# Substitutions in a minibinder against a Pseudoalteromonas SGNH hydrolase-type protein

The starting design was a helical, 87-residue minibinder that sat against loops and helices of its target, an SGNH hydrolase-type esterase domain-containing protein from Pseudoalteromonas. All structures and outcomes here were computed rather than measured, and may be mistaken.

Target sequence: MMRFIGLVLLVFITGCSQSDKVTLHAGDSILAFGDSLTVSVGAKSSTYPQQLAQLTGLEVIASGVSGEQTAQGLERFKRALDTHQVQAVVLLEGGNDFLRNQDSGQTKANLGAMITHAQSKGIAVILVAVPTKSLFLSDAPLYQQLSEQYQVVLVADILSELLGDNRFKSDAIHLNDQGYRRLALAIADVIEVER

Starting binder: DLNMSDEELRELAKEIVEELKEAIENGESPDDVLVEYLGVFGSMSEEQRLRLAEFAFEVYENMPEDEQERMRGHVEALLDLLVNFEI

Backbone model:
Amino acid sequence: MMRFIGLVLLVFITGCSQSDKVTLHAGDSILAFGDSLTVSVGAKSSTYPQQLAQLTGLEVIASGVSGEQTAQGLERFKRALDTHQVQAVVLLEGGNDFLRNQDSGQTKANLGAMITHAQSKGIAVILVAVPTKSLFLSDAPLYQQLSEQYQVVLVADILSELLGDNRFKSDAIHLNDQGYRRLALAIADVIEVER
Amino acid sequence: DLNMSDEELRELAKEIVEELKEAIENGESPDDVLVEYLGVFGSMSEEQRLRLAEFAFEVYENMPEDEQERMRGHVEALLDLLVNFEI
Repeated sequence: MMRFIGLVLLVFITGCSQSDKVTLHAGDSILAFGDSLTVSVGAKSSTYPQQLAQLTGLEVIASGVSGEQTAQGLERFKRALDTHQVQAVVLLEGGNDFLRNQDSGQTKANLGAMITHAQSKGIAVILVAVPTKSLFLSDAPLYQQLSEQYQVVLVADILSELLGDNRFKSDAIHLNDQGYRRLALAIADVIEVER
Repeated sequence: DLNMSDEELRELAKEIVEELKEAIENGESPDDVLVEYLGVFGSMSEEQRLRLAEFAFEVYENMPEDEQERMRGHVEALLDLLVNFEI
């Protein structure tokens, strides 16, 4: 008489929520910091920082240096954040470190130092994951590790998807107009602008 | 860093150009071939990449005119990458 049916309660704790976004306000400014992808080499009509300004309605200060590695980028990053009055920075670097076969631990350390400098100034960081030059064109693992360690917003997968699709490329390692539009859209998607 | 002799660079140039020919026949972008060589190119000095570009151009120049016309875009992509190896 009376069998107890065990109730299996499947409760999944969701990890991704609105906390994965940066909240900005009208009149705020963004620093777009990086290398040739921030310069938007291969764009013929507009750069990704210009597209991001259009999408957010905020000022976006473009600060790209083609060929820059994170070791040299660290000092330039600090100067840029000391010079400009910004509330957020889009950090897109590491690709040249990977092209030069640099130690990924050193790349991670340099990016971590950039992130901690921005956070010490109350500047929100949007970290854009860069793929390694591996055959799979997947994100370097260090970007997920940095996002978790420093609690910064991560834009994952978009560069690996675009650089793996010839429709979005101007050469083997750069995007075209459509690719830079997709990059800007992915970054804008993690930004909420409040009044 | 790799320290390849001129003979080794000439053989590498021939190999890459042959793979670009195959990509053309398969209707593939030069980027599919070139992505697989990024590791090798990144291990070279700038001087070796420029010599590799010179040898690849020699392979191209020695092709018949009709083959040069087919190969031009793919060879240009290779030379541009070797000369401007950076993001």

Along the binder's second helix, D31 lay against target D171 and A172, D32 hydrogen-bonded to target N166, and L38 touched target L99, K133 and I173. In the binder's C-terminal loop, F85 rested on target L99, E86 met target G67, and I87 nestled among target L37, G95, L99 and I173.

## 1. V35L/F85V/I87M

With V35L/F85V/I87M, computed binding went down sharply. Binder V35 had only grazed the target, whereas F85 and I87 had shared a nonpolar patch around target L99. The variant could not be placed reliably. Disturbing that patch was a plausible cause, though no substitution could be singled out.

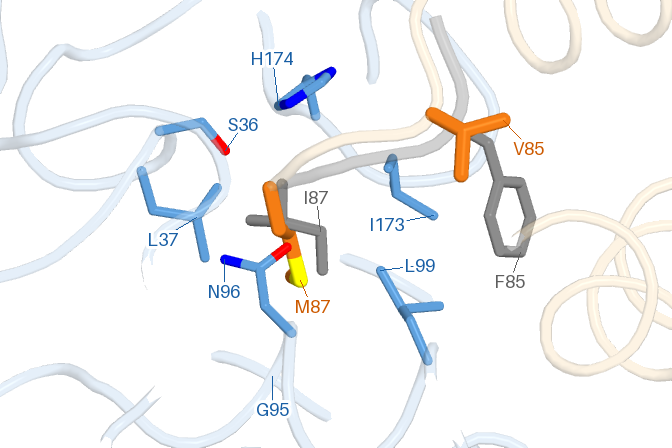
I87M and F85V, with old side chains in gray, new ones in orange, and target residues including L37, L99 and I173 in blue. In every panel, a dashed line is a polar contact in that particular model; the text goes by what most predictions agree on, which may be fewer bonds.

## 2. D32E/L38M/F85Y

D32E/L38M/F85Y scored far below the starting design, which remained the incumbent. These chemically conservative substitutions lengthened the acid bonded to target N166, made a branched hydrophobic side chain more flexible, and added a hydroxyl beside target L99. No dependable binding mode emerged to show which mattered.

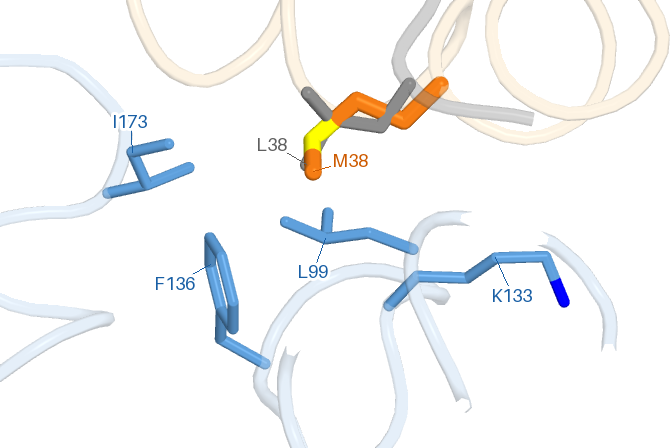
L38M beside target L99, K133, F136 and I173.

## 3. I87Y

I87Y improved the modelled interface greatly and was carried forward. Tyrosine kept the isoleucine's packing partners and its backbone hydrogen bonds to target G67 and N96, while also reaching target D35. The larger ring, with its polar tip, probably filled this partly nonpolar, partly polar site better. Elsewhere, binder L38 lost its contact with target K133 in this model.

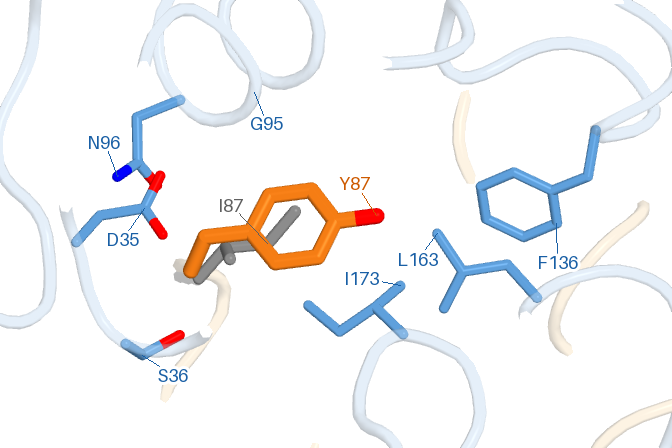
I87Y among target residues including D35, G95, N96 and I173.

## 4. M4L

M4L left computed binding essentially unchanged, so the incumbent stayed. Neither methionine nor leucine at this position in the binder's N-terminal loop made lasting contact with the target.

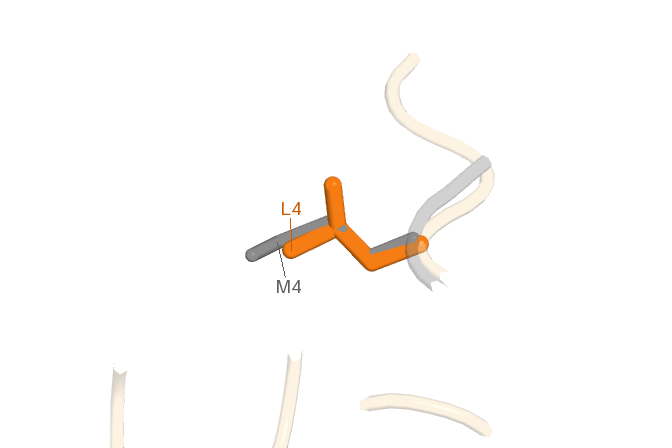
M4L, with no target residue near enough to draw.

## 5. M4L/D31N/L34I

M4L/D31N/L34I scored above the incumbent and replaced it. In the second helix, N31 retained the aspartate's contacts with target D171 and A172 and added a hydrogen bond to target N166. Binder I34 settled against target A172, which leucine had only brushed, and binder V35 gained contact with target L135.

A neutral amide may have eased repulsion from the acidic target D171. Since M4L alone had been neutral, the helix substitutions were the likelier contributors, but their effects were not separated.

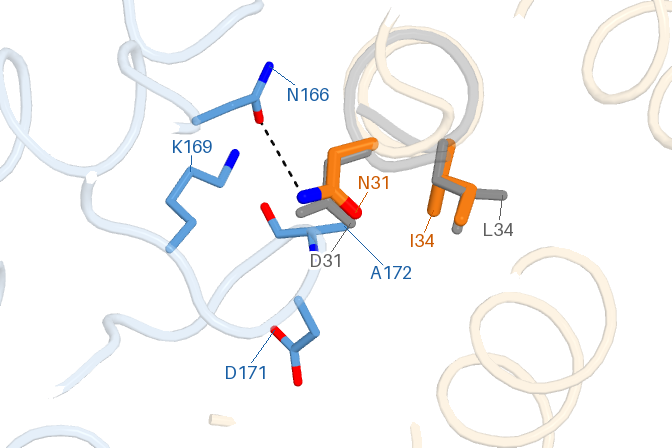
D31N and L34I beside target N166, K169, D171 and A172.

## 6. I16V

The I16V variant scored level with the incumbent and was not kept. It trimmed a carbon from a side chain in the binder's first helix, where neither residue consistently engaged the target.

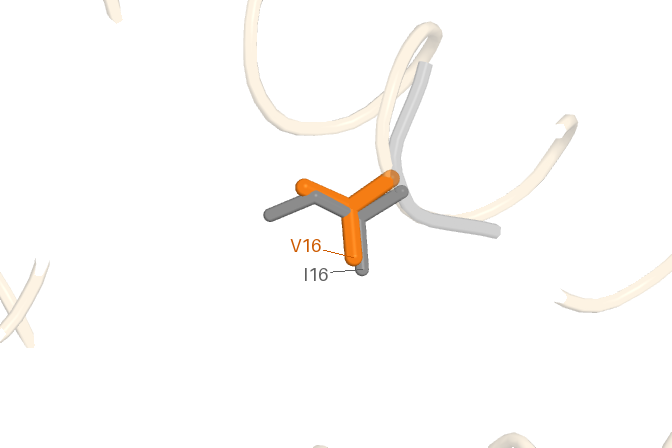
I16V, with no target residue within drawing range.

## 7. E86I

E86I was computed to be strongly unfavorable. In the C-terminal loop, isoleucine kept the contact with target G67 and added target S66, while the backbone of binder G42 gained a hydrogen bond to target N101. These gains did not explain the decline. An acid may simply have suited a position near the positively charged target R100.

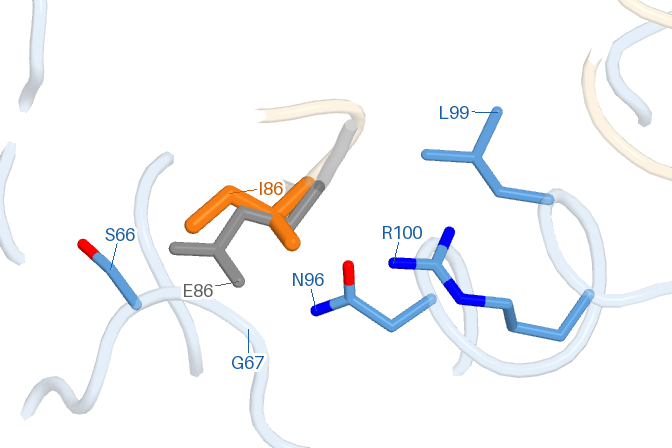
E86I near target S66, G67 and R100.

## 8. Y87I

The reversion Y87I sent computed binding steeply down. The terminal residue kept its backbone hydrogen bonds but no longer reached target D35. New contacts from binder L38 to target L99 and binder G42 to target N101 did not compensate, supporting the idea that tyrosine's reach mattered.

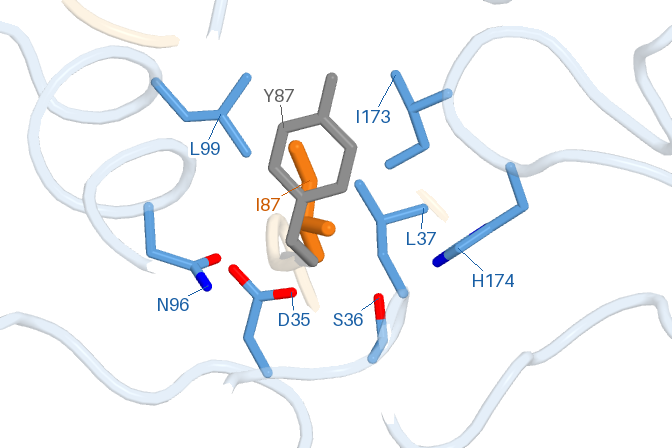
Y87I among target residues including D35, L37, L99 and I173.

## 9. D1S

D1S was computed to be about neutral and was left behind. It removed a negative charge at the binder's N-terminus, where neither aspartate nor serine had a persistent partner on the target.

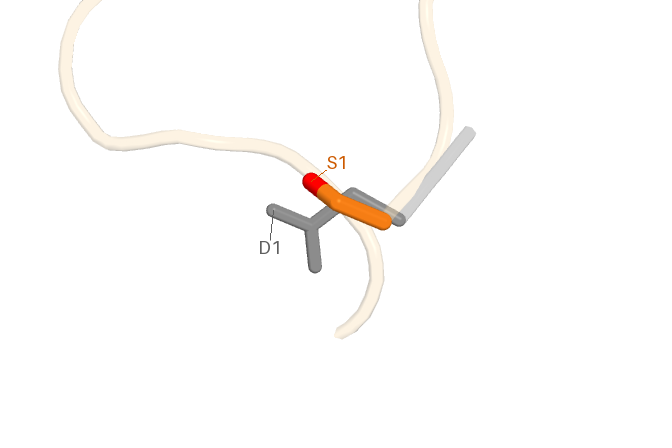
D1S, with no target residue close enough to show.

## 10. L38I/L81F/Y87I

Under L38I/L81F/Y87I, the modelled interface deteriorated badly. Binder position 38 traded target I173 for L99 while keeping K133. In the fourth helix, F81 touched target A172 in addition to I173, and at the terminus I87 lost target D35 and L99. Removing the tyrosine had already been very costly alone, so this result said little about the other two substitutions.

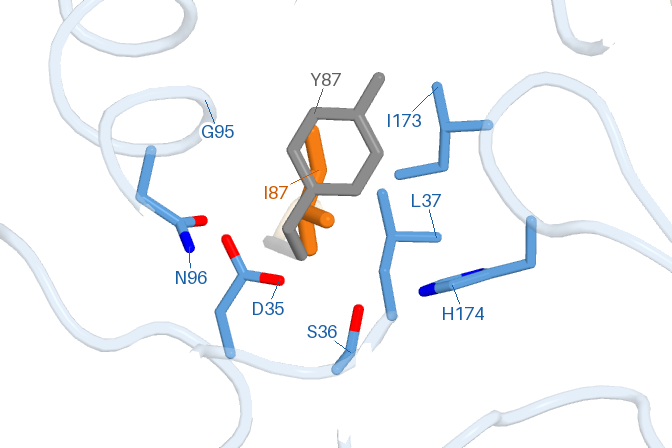
Y87I in the triple variant, near target D35, L37, G95 and I173.

## 11. L38P

L38P scored far below the incumbent. Leucine had rested against target K133 and I173, but the proline variant had no trustworthy placement. Proline lacks the backbone NH used in helical hydrogen bonding, so it probably distorted the second helix as well as removing nonpolar contact.

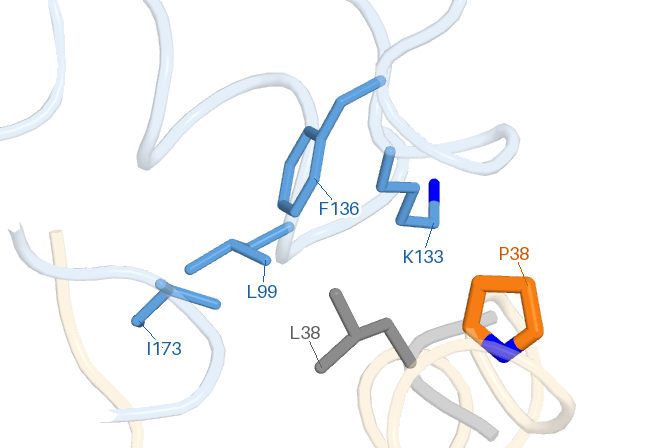
L38P laid onto the earlier design's pose, beside target L99, K133, F136 and I173.

## 12. I24R

Computed binding went up with I24R, making this variant the incumbent. Neither residue at this first-helix position held a contact with the target, although binder N31 gained a hydrogen bond to the backbone of target D171. Direct contacts therefore did not explain the gain. A positive charge on this very acidic binder might have helped indirectly.

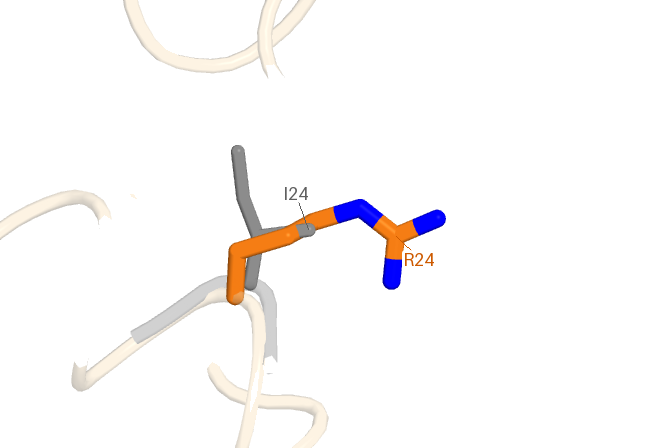
I24R, with no target residue near enough to appear.

## 13. E86D

With E86D, computed binding held about steady, and glutamate was retained. The shorter acid still touched target G67 and formed a salt bridge with target R100, without a net benefit. Taken with E86I, this suggested that charge or polarity mattered more here than length.

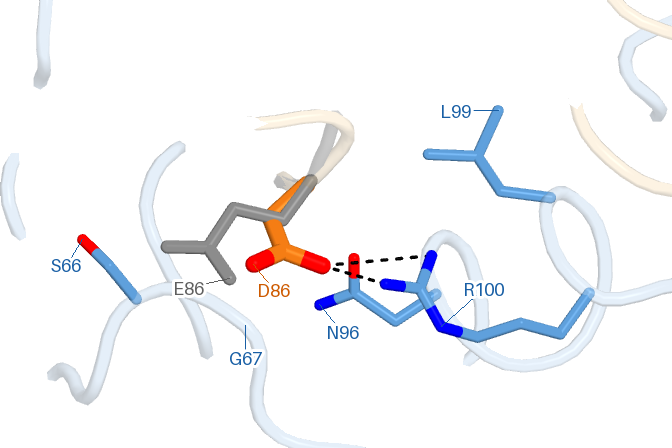
E86D near target S66, G67 and R100.

## 14. Y87I

Y87I, now in the design carrying R24, was computed to be unfavorable, though less severely than before. Isoleucine gained packing against target N96, and binder L38 picked up target L99, but the contact with target D35 disappeared again. The tyrosine stayed.

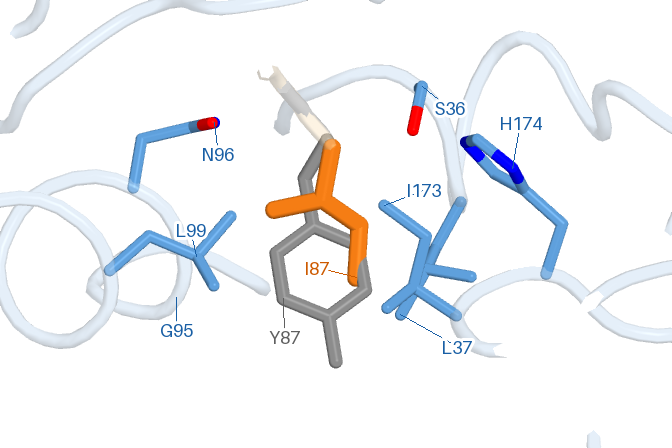
Y87I among target residues including L37, G95, N96 and I173.

## 15. N31I/D32N/G42W

N31I/D32N/G42W drove computed binding far down. Binder N31 and D32 had both hydrogen-bonded to target N166, and G42 had just skimmed target L99, R100 and N101. Isoleucine could not supply the amide's hydrogen bonds, and tryptophan may have been too bulky in place of glycine. With three changes to the second helix and no reliable model of the complex, the cause remained uncertain.

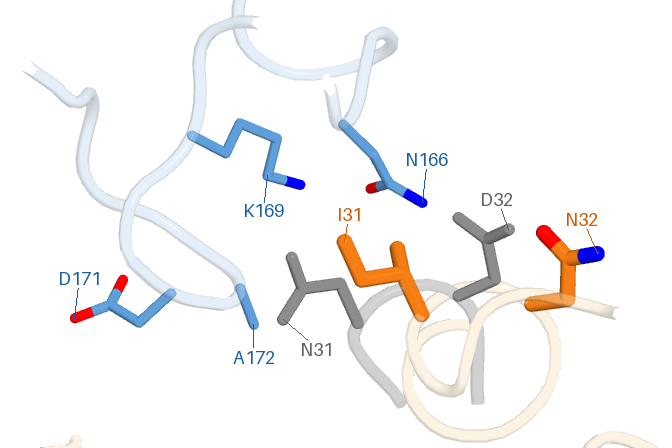
N31I and D32N beside target N166, K169, D171 and A172.

## The final design and what the predictions favored

The best design carried M4L/I24R/D31N/L34I/I87Y. It scored far above the start, and its interface was predicted with confidence.

Final binder: DLNLSDEELRELAKEIVEELKEARENGESPNDVIVEYLGVFGSMSEEQRLRLAEFAFEVYENMPEDEQERMRGHVEALLDLLVNFEY

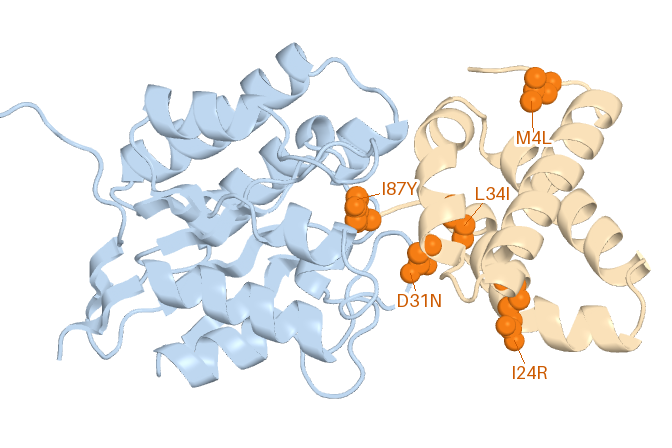
The final complex, with the target pale blue, the binder pale orange and the substituted side chains as orange spheres.

The predictions most clearly favored tyrosine over isoleucine at binder position 87, packed among target L37, G95, L99 and I173 and reaching D35, with its backbone bonded to target G67 and N96. Next to it, either acid served at position 86, while F85 covered target L99.

Along the second helix, the favored combination placed a neutral amide at 31 and aspartate at 32, both hydrogen-bonding to target N166. Nonpolar I34, V35 and L38 lay across target L135, F136, A172 and I173, with L81 also meeting I173 from the fourth helix. Most of these binder positions were varied only in groups, leaving their individual needs less certain. Away from the interface, arginine was preferred to isoleucine at 24.

The predictions argued against proline at 38, isoleucine at 86 or 87, and the combined changes tried around 85 or at 31, 32 and 42. Extra contacts alone were a poor guide: the favored design paired nonpolar packing with polar groups suited to the neighboring target residues.